# Shaping a nanobody against an archaeal Pcc1-like protein

The target is a Pcc1-like subunit of the KEOPS complex from Thermoprotei, and the sequence used may cover just one domain of it. The binder is a nanobody, numbered sequentially along its chain rather than by an antibody scheme.

Target sequence: MYETKIIVKEIDERLIDTLYRSLLPEIMNPPNTKRSIAEIYRESDDITIIIRSKDLSSHRAALNTYLYLLNAVLSSINFLKSFHIDLDK

Starting nanobody: QVQLQESGGGLVMTGGSLRLSCAVSGRTFDVGFMAWFRQAPGKEREFVSGMLVSSGAAYSADSVKDRFTISRDKTKNTVYLQMNSLKPEDTAVYYCAATPKKGYRISPLSSRYYYWGQGTQVTVSS

Predicted complex (target, then binder):
């Protein structure tokens, strides 16, 4: 079991809905293999994405997907405060 | 405390339609995400459709997204699941579930949802 937390810190409150709209379609429709799952929660102005996978290959694929989505959303908005990645295997 | 109660289930032929209702009562302002799950005999509960309460934005599982539509009536504190083009594979007990606005995960896993209704049976016959 592999787990990664991606923490998007100090996100503008006006942009939280945009993040959810971009991330929730993927989160709520996990890959056909059911080898990876993701969850999202908000605490204050931070958004945490939690990714859990059964094997490393599936975990890398899921992680790449969410980092790509995050980069696309945050670059589009041209608004960056901070984000941290906490990788735990 | 939030209470959820489903209604509208029943027996329908393949290709038919049903609309499920989930009445929400109690501290309704505490709810952040509403979801429909379903459980067929011998299977785990699976995500069907859900909605962000703040915006009304909807999210559906790929297997149902062209056939099922989640909606709400704010004046009645009721969430609906419109199910069209029903197939025998849709036969299950359907549950309404919810998470609070803060401190809880939005997830395809049923174990992450704090508030649950009792369920309503949907049976789709050939």
């Amino acid at each position: 079991m592999y787990e990664t937390k991606i923490i998007v810190k100090e996100i503008d409150e006006r942009l939280i809905d945009t993040l959810y709209r971009s991330l929730l379609p993927e989160i709520m429709n996990p890959p056909n293999t059911k080898r990876s799952i993701a969850e999202i929660y908000r605490e204050s102005d931070d958004i945490t994405i939690i990714i859990r996978s059964k094997d490393l290959s599936s975990h890398r694929a899921a992680l790449n997907t969410y980092l790509y989505l995050l980069n696309a959303v945050l670059s589009s908005i041209n608004f960056l405060k901070s984000f941290h990645i906490d990788l735990d295997k | 405390q939030v209470q959820l109660q489903e209604s509208g289930g029943g027996l329908v032929m393949t290709g038919g339609s049903l609309r499920l209702s989930c009445a929400v009562s109690g501290r309704t302002f505490d709810v952040g995400f509403m979801a429909w799950f379903r459980q067929a005999p011998g299977k785990e509960r699976e995500f069907v459709s859900g909605m962000l309460v703040s915006s009304g934005a909807a999210y559906s599982a790929d297997s149902v997204k062209d056939r099922f539509t989640i909606s709400r009536d704010k004046t009645k504190n009721t969430v609906y699941l419109q199910m069209n083009s029903l197939k025998p594979e849709d036969t299950a007990v359907y549950y309404c579930a919810a998470t609070p606005k803060k401190g809880y995960r939005i997830s395809p896993l049923s174990s992450r949802y704090y508030y649950w209704g009792q369920g309503t049976q949907v049976t789709v016959s050939s």

The site on the target spans a helical stretch from Asp17 to Met28, a loop holding Asn29 and Pro30, and a strand from Ile37 to Arg42. Nothing here is measured: every structure and every effect is a computed prediction. Each round mutates the parent, meaning the best design so far, and is judged against it.

## CDR3 between the target's helix and strand

What happens with asparagine in place of the nanobody's Ile106 and tyrosine in place of its Pro108? The variant scores far below the parent. In the parent, Ile106 rests against the target's Tyr20, Leu24 and Ile40 and shares a backbone hydrogen bond with Ile40, while Pro108 lies on the target's Met28 and Ile37. The variant has no reliable bound structure, so its contacts are unknown. A polar amide among greasy side chains could be costly, as could a bulky ring, and this round cannot separate the two.

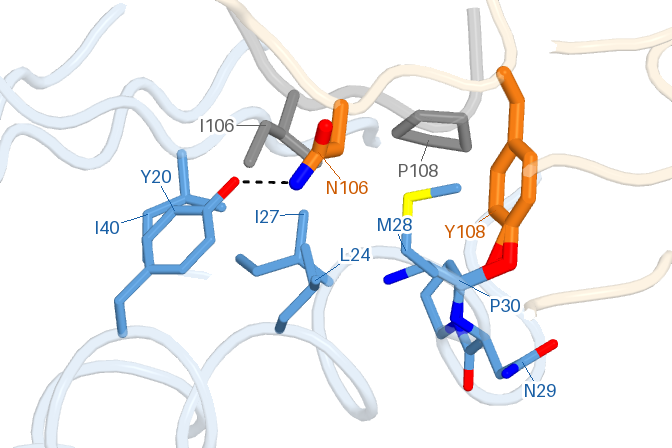
Asparagine in place of Ile106 and tyrosine in place of Pro108 near the target's Tyr20, Leu24, Met28 and Ile40, with old side chains gray, new ones orange and target residues blue. These views use one predicted model apiece and draw its polar contacts as dashes; some don't hold up in repeat predictions, and the text doesn't count them.

How does lysine in place of the binder's Ser107 fare? It is predicted to weaken binding sharply. Serine sits against the target's Glu39 and hydrogen-bonds to it. Lysine could in principle pair with that acid, yet no convincing complex emerges, which suggests there is too little room for a long side chain.

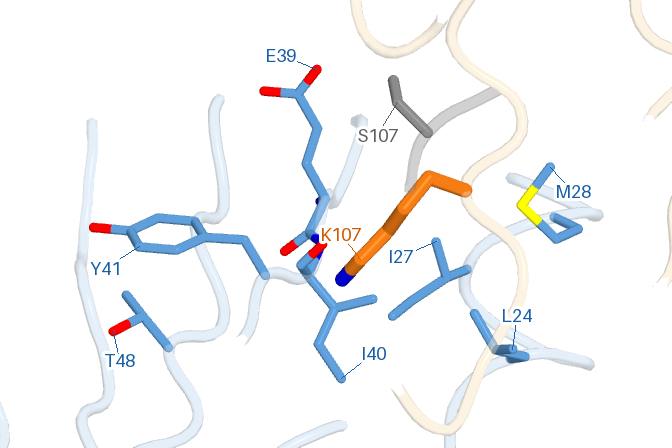
Lysine in place of Ser107, laid onto the parent's pose, near the target's Met28, Glu39 and Ile40.

What about asparagine in place of Tyr104 together with isoleucine in place of Ser107, both in CDR3? The pair underperforms badly in silico. The parent's Tyr104 only grazes the target's Ile40 and Tyr41, whereas Ser107 bonds to Glu39. With no dependable model of the variant, neither mutation can be singled out, though branched isoleucine may crowd the space that serine occupies.

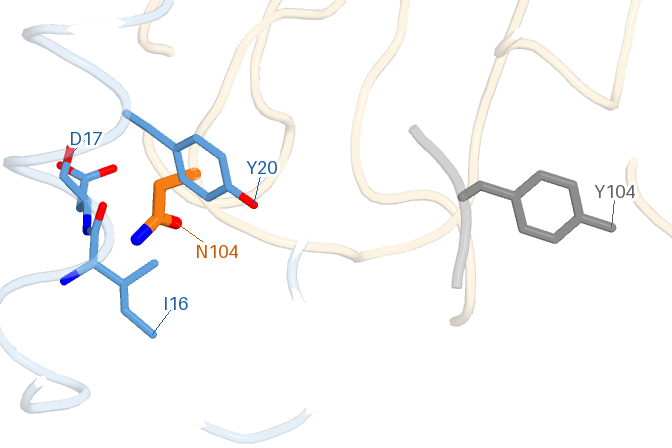
Asparagine in place of Tyr104, laid onto the parent's pose, with the target's Ile16, Asp17 and Tyr20.

## CDR2 along the helix, and the nearby CDR3 loop

What follows from valine in place of the binder's Leu52 and proline in place of its Gly103? This design scores above the parent and takes over that role. Leucine covers the target's Tyr20 and Leu24; the shorter valine keeps only Tyr20, and the binder's Phe33 picks up Leu24. Glycine merely brushes the target's Arg42, while proline settles against its Tyr41 and may stiffen the loop.

Elsewhere, the binder's Ser55 gains a backbone hydrogen bond to the target's Arg21, and its Tyr59 gains a hydrogen bond to Asn29. The binder's Asp62 loses its backbone bond to Asn29, and its Arg105 loses a salt bridge with Glu39. The interface seems to reseat itself, and the credit belongs to the pair of mutations.

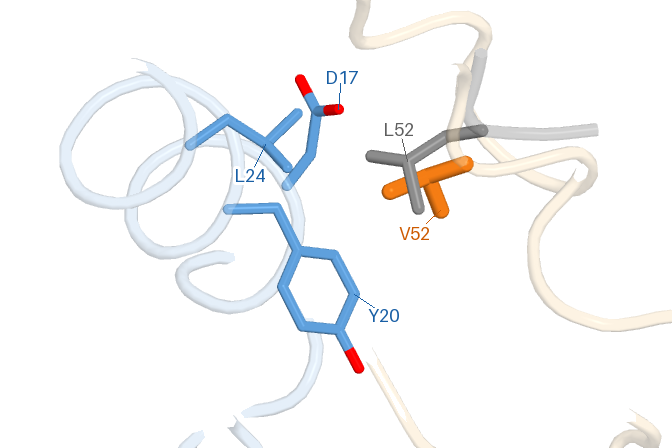
Valine in place of Leu52 beside the target's Asp17, Tyr20 and Leu24.

Does arginine in place of Ser55, in CDR2, change the picture? It is predicted to destabilize the complex. Serine hydrogen-bonds to the target's Asp17 and, through backbone, to Arg21. Arginine trades these for a salt bridge with the target's Glu13 and contact with Ile16 and Tyr20, but it also comes close to the positive Arg42. The binder's Tyr104 loses its contact with Tyr20 as well. Repulsion and that lost packing plausibly outweigh the new ion pair.

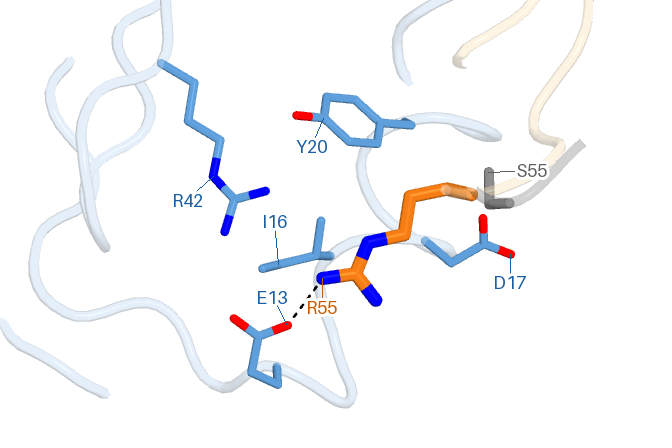
Arginine in place of Ser55 among the target's Glu13, Asp17, Tyr20 and Arg42.

How does the nanobody respond to isoleucine in place of its Ala57? The variant outperforms the parent in silico and is carried forward. Alanine touches only the target's Arg21, while isoleucine reaches both Arg21 and Asp17. Charged residues have carbon-rich stems, and covering more of them probably helps. The gain comes even though the binder's Ser55 loses both hydrogen bonds and its Pro108 leaves the target's Ile37, so those contacts appear dispensable.

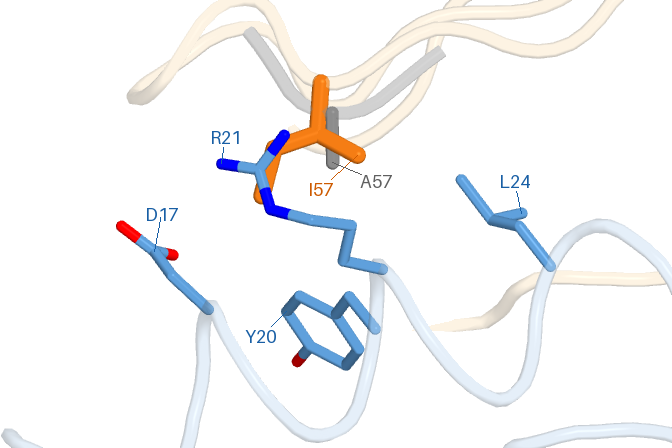
Isoleucine in place of Ala57 next to the target's Asp17, Tyr20, Arg21 and Leu24.

## Around the target's Met28, Glu39 and Tyr20

What does isoleucine in place of the binder's Pro108 do? It scores about level with the parent, so proline stays. Isoleucine keeps the contact with the target's Met28 and adds Pro30, and the binder's Asp62 regains its backbone bond to Asn29. In exchange, the binder's Phe33 comes off Leu24 and its Tyr59 no longer leans on Asn29. The changes seem to cancel, and the proline ring is apparently not essential.

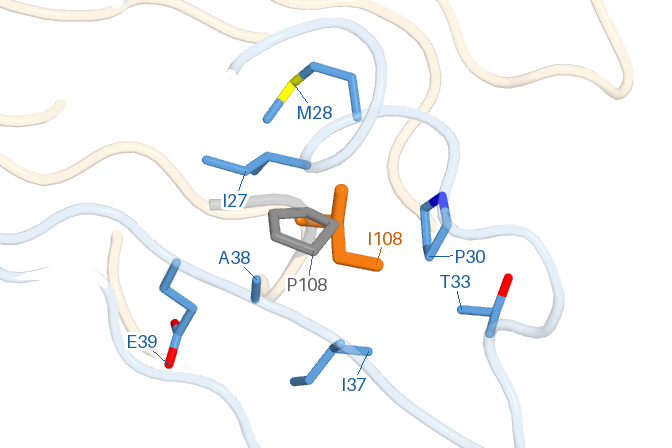
Isoleucine in place of Pro108 near the target's Met28, Pro30 and Ile37.

And alanine in place of the binder's Val52, with tryptophan in place of its Arg112? Together they are predicted to destabilize the complex severely. In the parent, Val52 meets the target's Tyr20, and Arg112 forms a salt bridge with Glu39 despite lying near the target's own Arg52. The variant cannot be placed with confidence. Alanine may be too short to reach Tyr20 and tryptophan cannot form the ion pair, so either or both could be responsible.

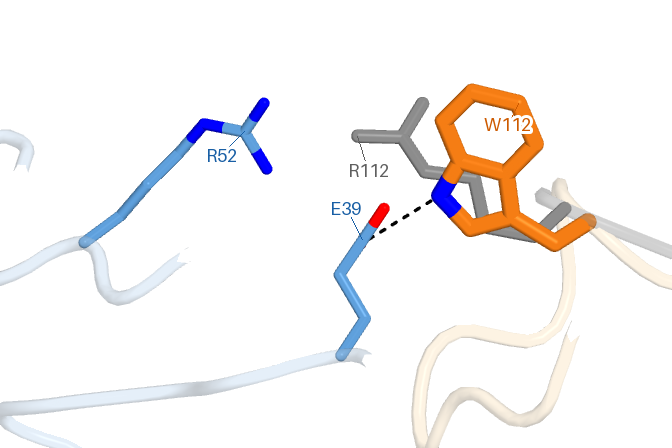
Tryptophan in place of Arg112 beside the target's Glu39 and Arg52.

Where does aspartate in place of the binder's Ser107 lead? It scores far below the parent and yields no trustworthy bound model. Serine offers a neutral hydroxyl to the target's Glu39. Aspartate is larger and would put a negative charge beside another, so crowding and repulsion are both likely.

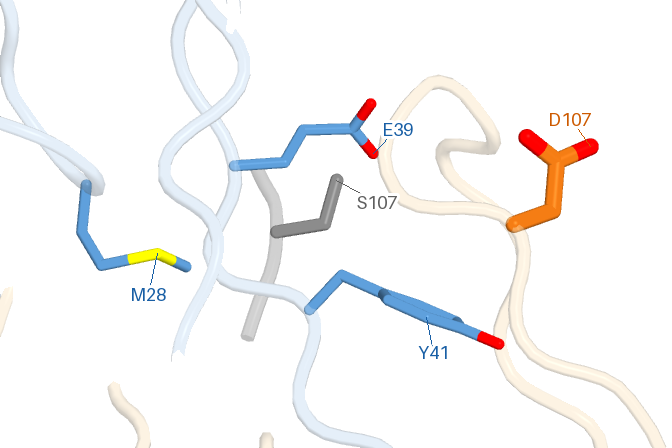
Aspartate in place of Ser107, laid onto the parent's pose, near the target's Met28, Glu39 and Tyr41.

Is methionine in place of the binder's Ser107 any different? It too is predicted to weaken binding greatly, again without a credible complex. Methionine is uncharged and flexible, so charge cannot be the whole explanation at this spot beside the target's Glu39. Positive, negative and nonpolar replacements all exceed serine in size, which points to a tight space.

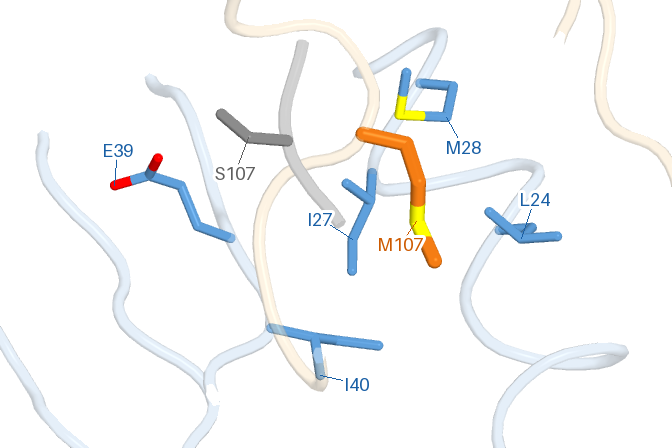
Methionine in place of Ser107, laid onto the parent's pose, with the target's Leu24, Met28, Glu39 and Ile40.

What comes of tyrosine in place of Ile106 in CDR3? This single mutation underperforms by a wide margin in silico, and its binding mode is unresolved. Isoleucine nestles among the target's Tyr20, Leu24 and Ile40. A long, flat ring probably does not fit that hollow and might pull the backbone away from its hydrogen bond with Ile40.

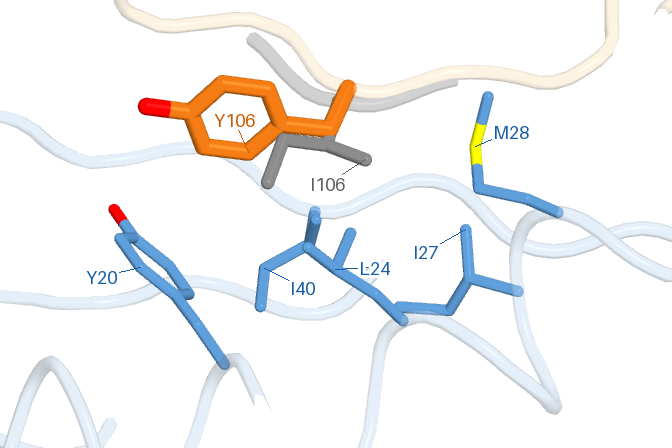
Tyrosine in place of Ile106 among the target's Tyr20, Leu24, Met28 and Ile40.

How do serine in place of the binder's Ile106 and asparagine in place of its Arg112 turn out? The combination scores far below the parent, with no well-defined complex. Serine would leave the hollow by the target's Tyr20, Leu24 and Ile40 largely empty, and neutral asparagine would give up the salt bridge with Glu39. Both losses are plausible causes, but their shares are unknown.

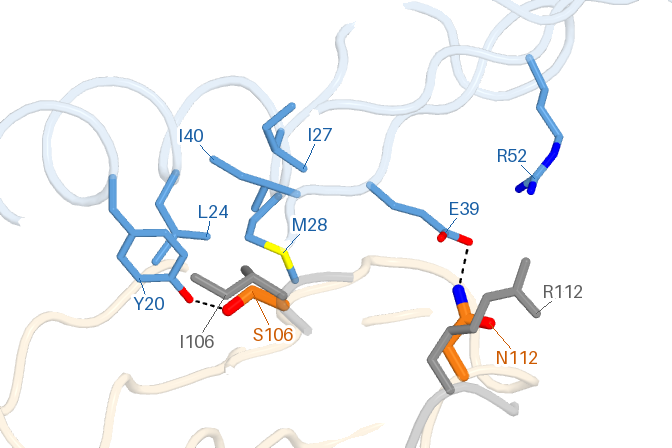
Serine in place of Ile106 and asparagine in place of Arg112, with the target's Tyr20, Leu24, Glu39, Ile40 and Arg52.

## The edges of the site at Ile37, Asn29 and Arg42

What is the effect of asparagine in place of the binder's Leu109? It is predicted to destabilize the complex strongly. Leucine lies against the target's Ile37, whereas asparagine hardly makes contact. Its compact amide probably leaves that hydrophobic side chain uncovered, although one faded contact is a thin explanation for so large a drop.

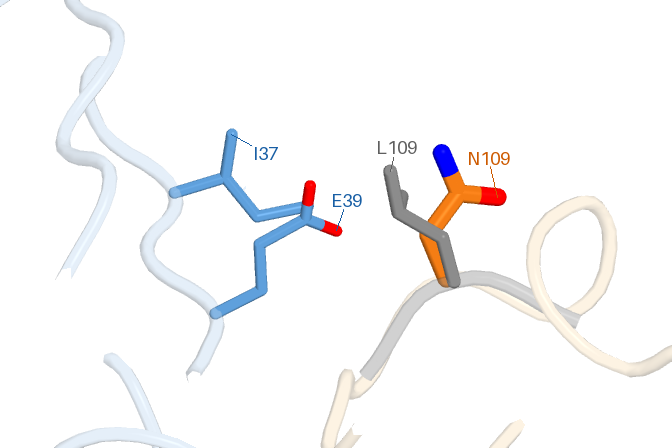
Asparagine in place of Leu109 near the target's Ile37 and Glu39.

What about phenylalanine in place of Tyr59 in CDR2? The variant scores below the parent. Tyrosine spreads over the target's Leu24, Pro25, Met28 and Asn29 and hydrogen-bonds to Asn29; without the hydroxyl, the ring keeps only Leu24 and Met28. The binder's Phe33 and Pro103 also lose their contacts with Leu24 and Tyr41. Its Asp62 swaps a hydrogen bond to Asn29 for one involving backbone, and its Pro108 regains Ile37. The hydroxyl seems to help hold this edge in position.

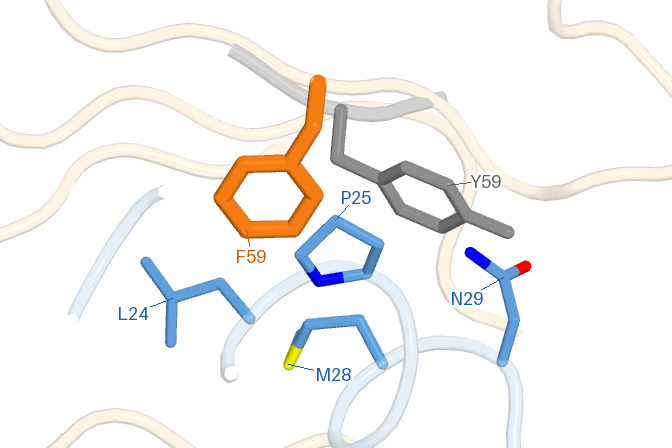
Phenylalanine in place of Tyr59 against the target's Leu24, Pro25, Met28 and Asn29.

How does methionine in place of the binder's Tyr104 compare? It is predicted to strengthen binding, and the variant becomes the parent. By this stage, Tyr104 presses on the target's Tyr20 and Arg42 and shares a backbone hydrogen bond with Arg42. Methionine keeps Tyr20 and the backbone bond but drops the packing on Arg42, while the binder's Pro103 gains contact with the target's Glu43. A slimmer side chain may let the loop settle more comfortably, though the contacts alone do not establish this.

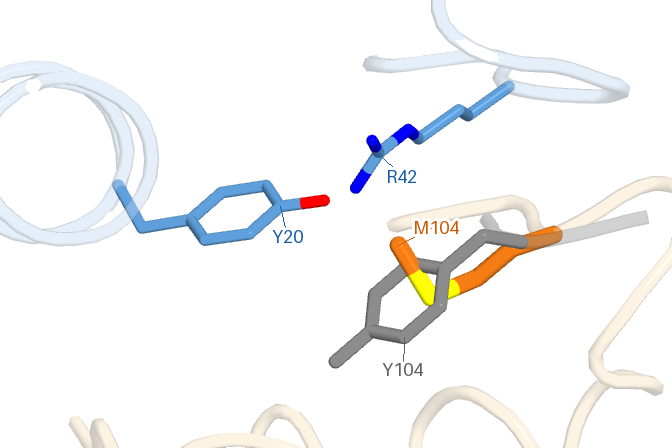
Methionine in place of Tyr104 with the target's Tyr20 and Arg42.

What happens with glutamine in place of the binder's Leu109? It performs much like the parent in silico, and leucine is retained. Glutamine still lies against the target's Ile37, presumably because it has one more methylene than asparagine, so reach seems to matter more here than being wholly nonpolar. The binder's Ser107 loses its hydrogen bond and contact with Glu39 at no evident net cost, supporting the idea that serine's small size matters more than its bond.

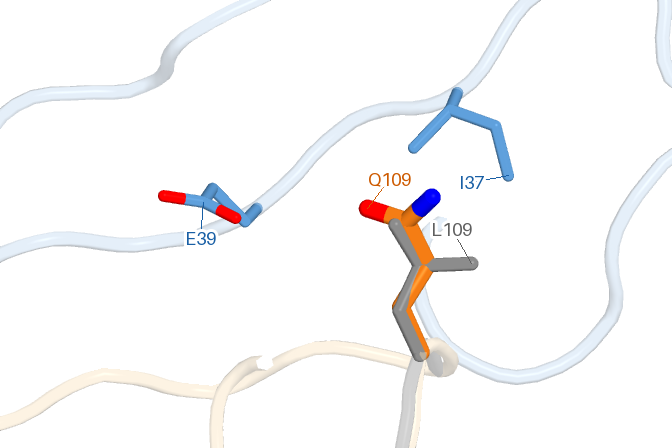
Glutamine in place of Leu109 near the target's Ile37 and Glu39.

## The resulting interface

The best design overall carries valine in place of Leu52, isoleucine in place of Ala57, proline in place of Gly103 and methionine in place of Tyr104. It scores far above the starting nanobody, and its interface is predicted with confidence.

Final nanobody: QVQLQESGGGLVMTGGSLRLSCAVSGRTFDVGFMAWFRQAPGKEREFVSGMVVSSGIAYSADSVKDRFTISRDKTKNTVYLQMNSLKPEDTAVYYCAATPKKPMRISPLSSRYYYWGQGTQVTVSS

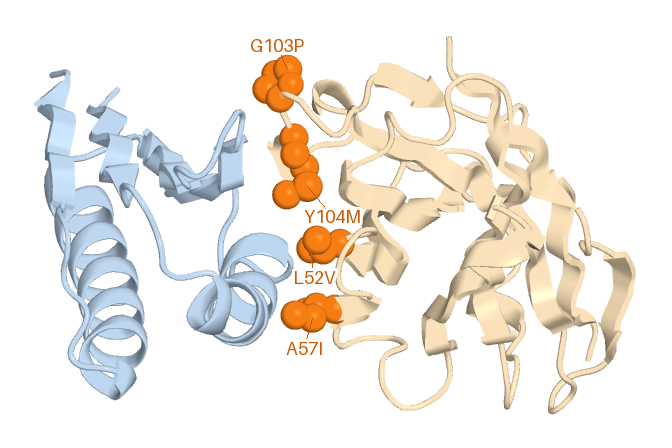
The whole final complex, with the target pale blue, the binder pale orange and the side chains that differ from the start as orange spheres.

The predictions favor a binder that covers the target's Tyr20, Leu24, Met28 and Ile40 with well-fitted nonpolar side chains. At the center, they favor isoleucine at binder position 106 and a residue as small as serine at 107, with the backbones of 104 and 106 bonded to the target's strand. Along the helix they favor isoleucine at 57, tyrosine with its hydroxyl at 59, and methionine at 104 against the target's Tyr20.

Valine at 52 and proline at 103 are supported only as a pair, and Arg112 opposite the target's Glu39 is worth keeping although it is never tested alone. Binder position 108 accepts proline or isoleucine, and 109 accepts leucine or glutamine, both of which reach the target's Ile37. The predictions argue against larger side chains at 107, tyrosine and probably small polar residues at 106, asparagine at 109, phenylalanine at 59, and an arginine at 55 that approaches the target's Arg42.